User: How can a nanobody grip a largely helical surface where greasy leucines lie among charged side chains that are costly to bury? The target is an XRE-family helix-turn-helix transcriptional regulator from Nitrobacteraceae, possibly just one domain.

Target: MRKAGDDIVKDTFGRKVRELRLSLSMSQADLADRTETRQAFISEIERGEANPTLDSILRIATALGVEVVELFDSRQ

Starting nanobody: QVQLQESGGGLVQAGGSLRLSCAASGSISSSAGMGWYRQAPGKQREFVAISNNRRSGYAGSVKGRFTISRDNAKNTVYLQMNSLEPEDTAVYYCNVVNRRKQYWGQGTQVTVSA

Predicted starting complex, target first:
Amino acid sequence: MRKAGDDIVKDTFGRKVRELRLSLSMSQADLADRTETRQAFISEIERGEANPTLDSILRIATALGVEVVELFDSRQ
Amino acid sequence: QVQLQESGGGLVQAGGSLRLSCAASGSISSSAGMGWYRQAPGKQREFVAISNNRRSGYAGSVKGRFTISRDNAKNTVYLQMNSLEPEDTAVYYCNVVNRRKQYWGQGTQVTVSA
């Protein structure tokens, strides 16, 4: 059972990763390569189902060309 | 539109070093991801290294041997390649992700002889 705050943060992160990846015409496999992780993990992230490490989040921000804060900003 | 120009490739003996440069024309944000991929004959293009202003990432096969760096005043990313091995032979491509767009260079050949 997940807590409400945890669901919101993971969902926001997953949605932003997916939106940015798609805007760049990247596949999940492409993003996985750039972030030194598995495609399955990128899929889990995008569905809000992963618990990524801070290092994974930082690598994803770099790969997507954004600052980390943009990945957690729901106001756009 | 961003255009990328790689330089610095060449022929080198195993154990040697090369420094690749990639100059970007146009406006590049400080959060842009700039980096390198490579493609050997008959193989798929593979990730080598990526950087922004604060962080760098490397493929496992090049960690400790390659160093990526960036000069924001010149919109240029560099790849210092040390301890080169014949397996590093490939065309090296510059890649930039900037403001939701992805750009690729034309490539520079690196050949490492035994």

Advisor: It must cover nonpolar surface while leaving charges paired or in water. All structures and outcomes here are computed, not measured. Numbering is sequential along each chain, not by an antibody scheme. Each variant is compared with the baseline, the best design so far, initially a nanobody with no reliable pose.

User: Predict how Ser31 to Gln in CDR1, with Tyr58 to Ile in CDR2, affects complex formation.

Advisor: Neither original residue has assignable contacts. Complex formation is predicted to be disfavoured, so both edits are dropped. The pose remains uncertain and offers no explanation.

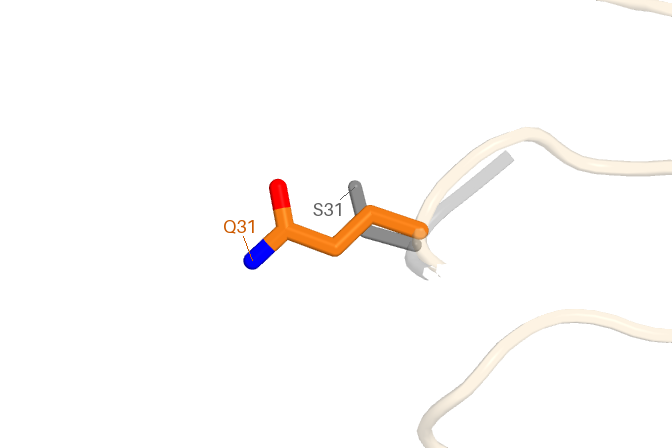
Ser31 to Gln, with the old binder laid onto the new pose and no target residue nearby; close-ups show old side chains gray, new ones orange and target residues blue. The close-ups each come from a single predicted structure, whose polar contacts are dashed; the text follows the consensus of the predictions, so the two can differ.

User: What affinity change is expected for Asn98 to Gln in CDR3?

Advisor: Asn98 likewise has no defined partner. An increase is predicted, making this the baseline. The nanobody now has a credible pose, with Gln98 grazing target Gly65, though so light a contact hardly explains the gain.

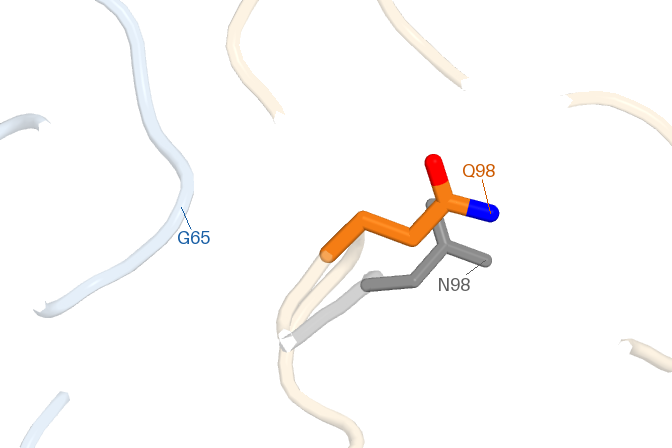
Asn98 to Gln, with target Gly65.

User: Would Ser56 to Ala in CDR2 bind better or worse?

Advisor: Ser56 brushes target Glu36. Predicted binding is far worse, so the baseline stands. No dependable pose remains, which losing that faint contact does not readily explain.

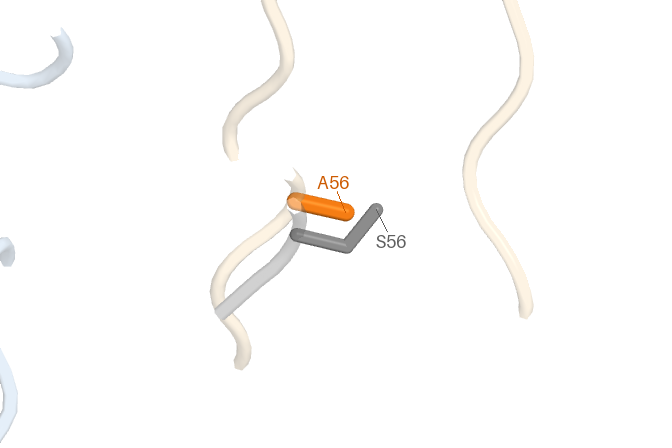
Ser56 to Ala, with no target residue close enough to draw.

User: How does Val97 to Thr in CDR3 affect complex formation?

Advisor: Val97 rests against target Leu24 and Leu64. Complex formation is predicted to be strongly disfavoured, and the pose becomes uncertain. Threonine has nearly valine's shape, so the likely cost is a hydroxyl facing leucines that cannot hydrogen-bond to it.

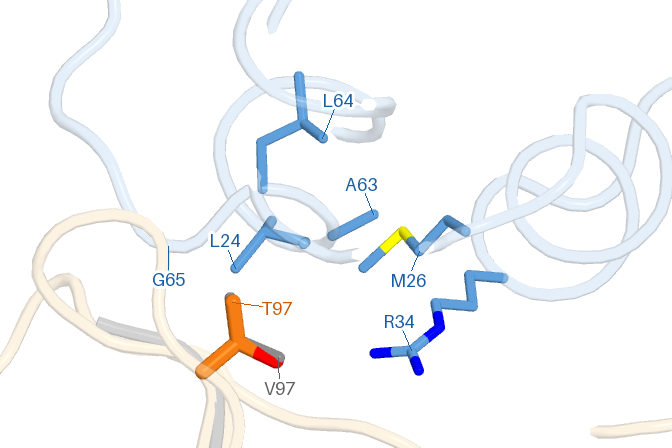
Val97 to Thr laid onto the earlier pose, with target Leu24, Met26, Arg34 and Leu64.

User: What is the expected affinity change for Val97 to Ala?

Advisor: The baseline still has valine against both target leucines. A large decrease is predicted, again without a reliable pose. Alanine is nonpolar but probably too short, suggesting that bulk matters as well as hydrophobicity. Val97 stays.

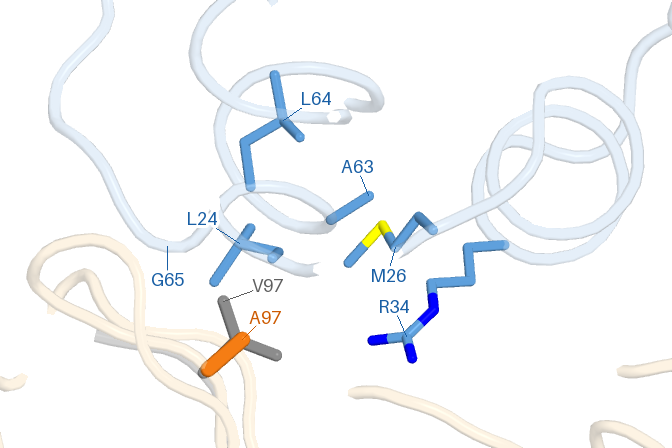
Val97 to Ala laid onto the earlier pose, with target Leu24, Met26, Arg34 and Leu64.

User: Is Ser56 to Asn better or worse than the baseline?

Advisor: The serine just reaches target Glu36. Modelled binding is worse, so the edit is dropped. Asn56 finds no steady partner, and binder Gln102 loses its packing against target Leu24, which may reflect a shift in how the nanobody sits.

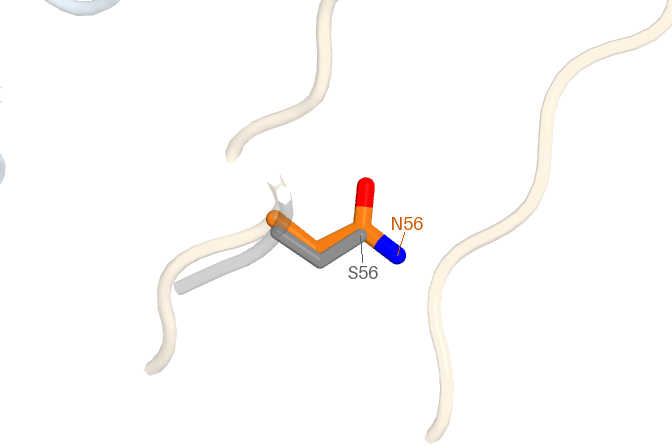
Ser56 to Asn, with no target residue nearby.

User: Predict the effect of Tyr58 to Met on complex formation.

Advisor: Tyr58 skims target Glu36. The complex is predicted to be less favoured, so tyrosine stays. Met58 makes a backbone hydrogen bond to that glutamate, so the contacts leave the decline unexplained.

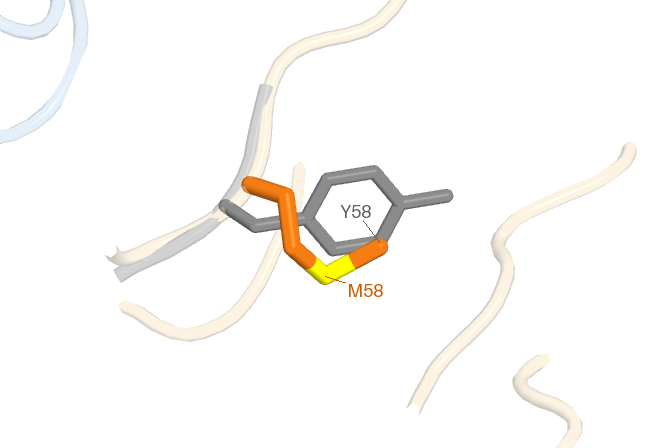
Tyr58 to Met, with no target residue drawn.

User: How should affinity change with Ser51 to Asp in CDR2?

Advisor: Ser51 lightly touches target Thr62. A decrease is expected, and the baseline holds. Asp51 has no lasting contact, while binder Ser31 trades packing against target Val66 for a hydrogen bond to Glu67. An unpaired charge near the interface may be the cost.

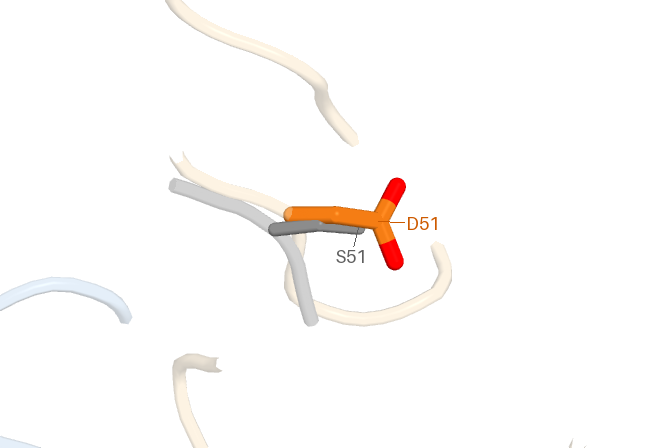
Ser51 to Asp, with no target residue in range.

User: Would Ser56 to Ala together with Gly57 to Ser bind better or worse?

Advisor: Both original CDR2 residues graze target Glu36. Predicted binding is better, and both edits enter the baseline. Ala56 keeps the faint contact, while Ser57 packs against target Glu36 and hydrogen-bonds to the backbone of Arg34. Since Ala56 alone fares badly, Ser57 probably supplies the gain, though it is untested by itself.

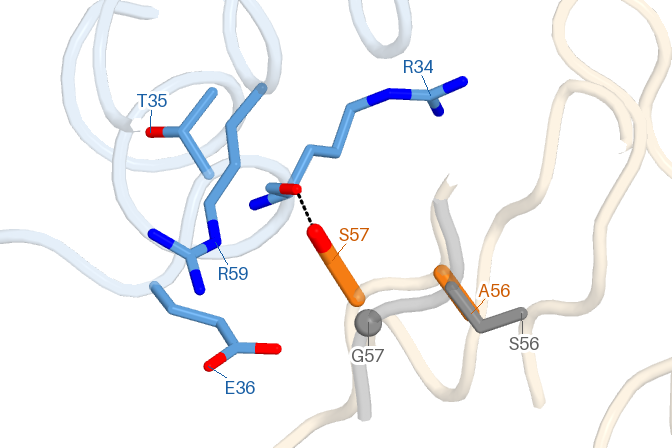
Gly57 to Ser and Ser56 to Ala, with target Arg34, Thr35, Glu36 and Arg59.

User: What does Ala32 to Gly in CDR1 do to complex formation?

Advisor: Ala32 brushes target Gly65. Complex formation is predicted to be disfavoured, so alanine remains. Glycine keeps that touch, and binder Ser30 gains a hydrogen bond to target Glu67. Perhaps a more flexible loop costs more to order.

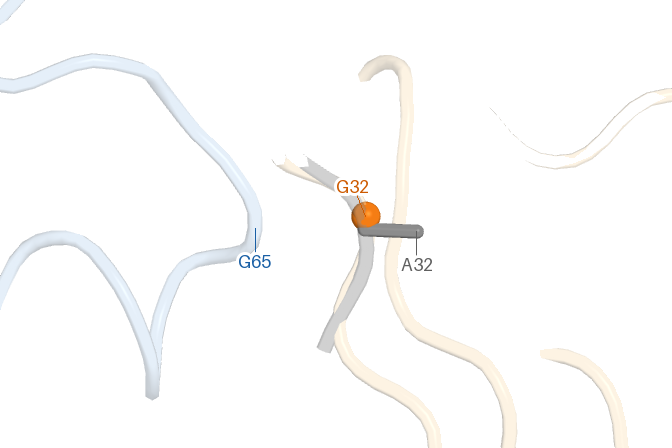
Ala32 to Gly, with target Gly65.

User: What affinity change is expected for Gly33 to Glu in CDR1?

Advisor: Gly33 has marginal contact with target Thr62 and Gly65. A decrease is predicted, so glycine stays. Glu33 forms a salt bridge with target Arg34 and packs against Thr62 and Ala63, and hydrogen bonds appear elsewhere. However, binder Ser31 loses its packing with target Val66 and Glu67, as does binder Tyr37 with target Arg34. Fitting the larger residue seems to cost more than the new bonds repay.

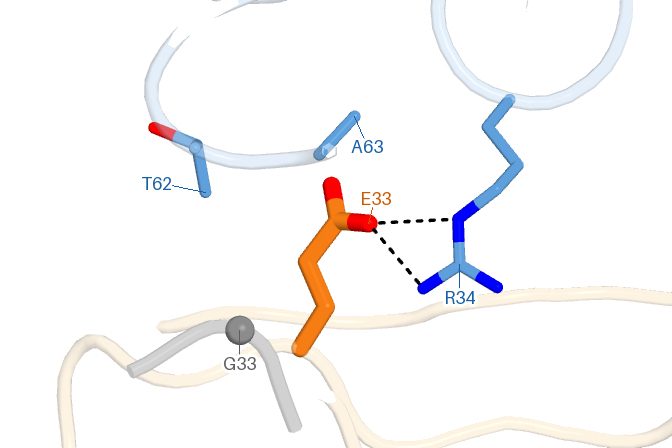
Gly33 to Glu, with target Arg34, Thr62 and Ala63.

User: Would Arg100 to Lys in CDR3 bind better or worse?

Advisor: Arg100 lies against target Leu20, near the like charge of Lys16. Predicted binding is about the same, so arginine is retained. Lys100 still covers the leucine, suggesting that either long side chain can supply this packing.

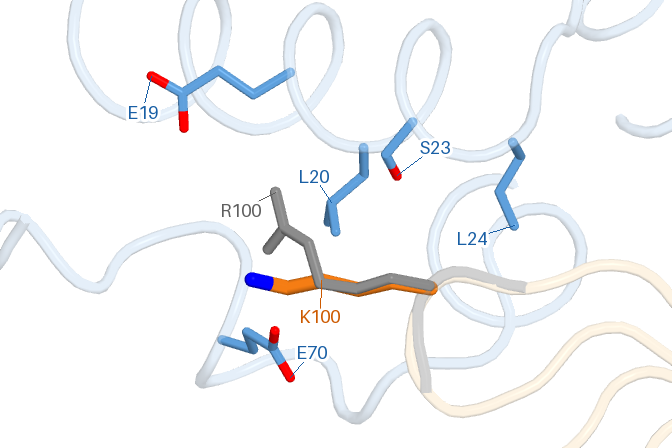
Arg100 to Lys, with target Glu19, Leu20, Ser23, Leu24 and Glu70.

User: Predict how Arg55 to Met in CDR2 affects complex formation.

Advisor: Binder Arg55 forms a salt bridge with target Asp55 and lies along target Leu58 and Arg59, close to the latter's positive charge. Complex formation is predicted to be favoured, giving a new baseline. Met55 keeps the packing without the charge, so relief from repulsion plausibly outweighs the lost bridge.

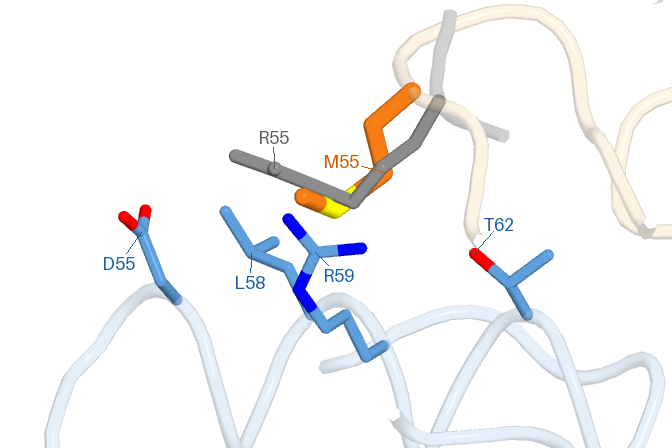
Arg55 to Met, with target Asp55, Leu58, Arg59 and Thr62.

User: What happens to affinity with Arg54 to Val in CDR2?

Advisor: Arg54 forms a salt bridge with target Glu67. No change to speak of is predicted, and the baseline stands. Val54 has no steady contact, so the bridge probably adds little, as is common for ion pairs exposed to water.

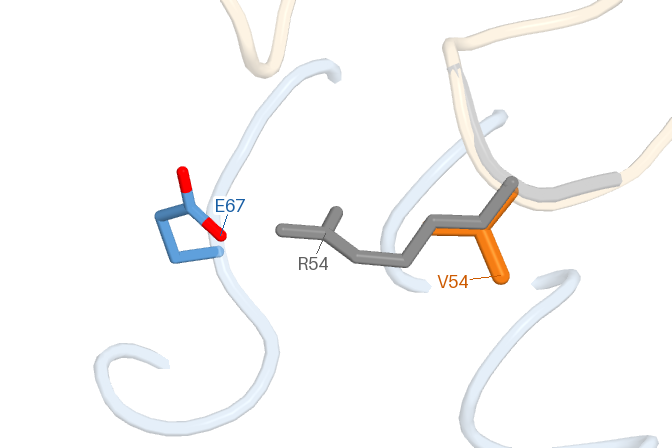
Arg54 to Val, with target Glu67.

User: Does Ala32 to Arg bind better or worse?

Advisor: Ala32 still only skims target Gly65. Computed binding is far worse, so the edit is discarded. Arg32 packs against that glycine and hydrogen-bonds to its backbone. Binder Ser31 gains a bond to target Glu67 but loses its own bond to Gly65 and its packing with Val66, and binder Ser57 loses its bond to target Arg34. The bulk likely displaces neighbours, so alanine may balance compactness against glycine's floppiness.

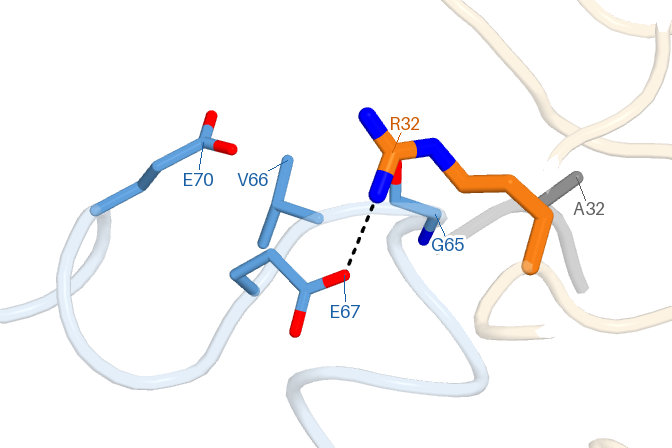
Ala32 to Arg, with target Gly65, Val66, Glu67 and Glu70.

User: Predict the effect of Ile50 to Val in CDR2 on complex formation.

Advisor: Ile50 sits against target Thr62. Complex formation is predicted to be favoured, and the edit is kept. Val50 contacts both target Thr62 and Arg34, although that arginine loses packing with binder Tyr37 and hydrogen bonds with binder Ser57 and Gln102. One less carbon may let it settle more comfortably.

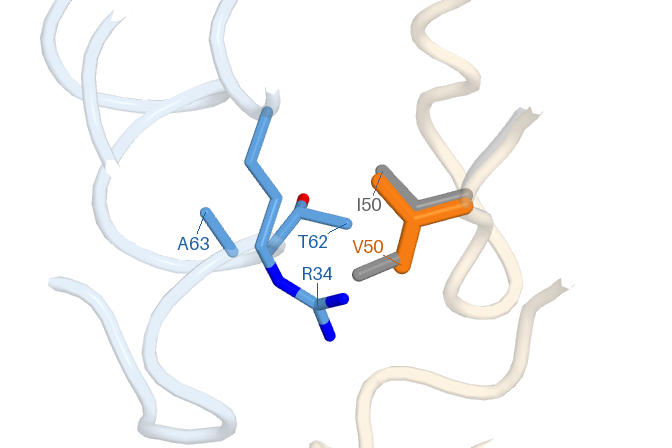
Ile50 to Val, with target Arg34, Thr62 and Ala63.

User: Which design is best overall?

Advisor: The one carrying Ile50 to Val, Arg55 to Met, Ser56 to Ala, Gly57 to Ser and Asn98 to Gln. It has a confidently modelled interface and is predicted to bind far better than the start.

Final nanobody: QVQLQESGGGLVQAGGSLRLSCAASGSISSSAGMGWYRQAPGKQREFVAVSNNRMASYAGSVKGRFTISRDNAKNTVYLQMNSLEPEDTAVYYCNVVQRRKQYWGQGTQVTVSA

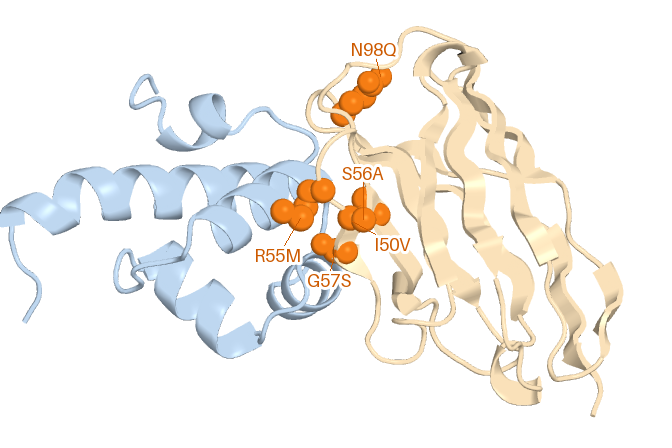
The final complex, target pale blue and binder pale orange, with side chains that differ from the start as orange spheres.

User: What does this target want from a binder?

Advisor: The predictions favour well-sized nonpolar side chains: Val97 against target Leu24 and Leu64, Val50 against target Arg34 and Thr62, and Met55 along target Leu58 and Arg59. Arginine or lysine at binder position 100 can cover target Leu20.

Polar contacts accompany this packing, though most are not tested individually. Binder Tyr37 and Asn95 hydrogen-bond to target Arg34, which framework Phe47 also covers. Binder Asn52 bonds to target Thr62, and binder Gln102 to the backbone of target Leu24. Target Arg59 engages binder Ser57 and the Ala56 backbone, while target Glu36 pairs with binder Lys63 and the Tyr58 backbone.

The predictions also favour compact Ala32 and Gly33 in CDR1, apparently leaving Ser31 room against target Val66 and Glu67. They argue against a polar or smaller residue at binder position 97, aspartate at 51, arginine at 55, alanine at 56 without Ser57, and new salt bridges bought at the expense of existing packing.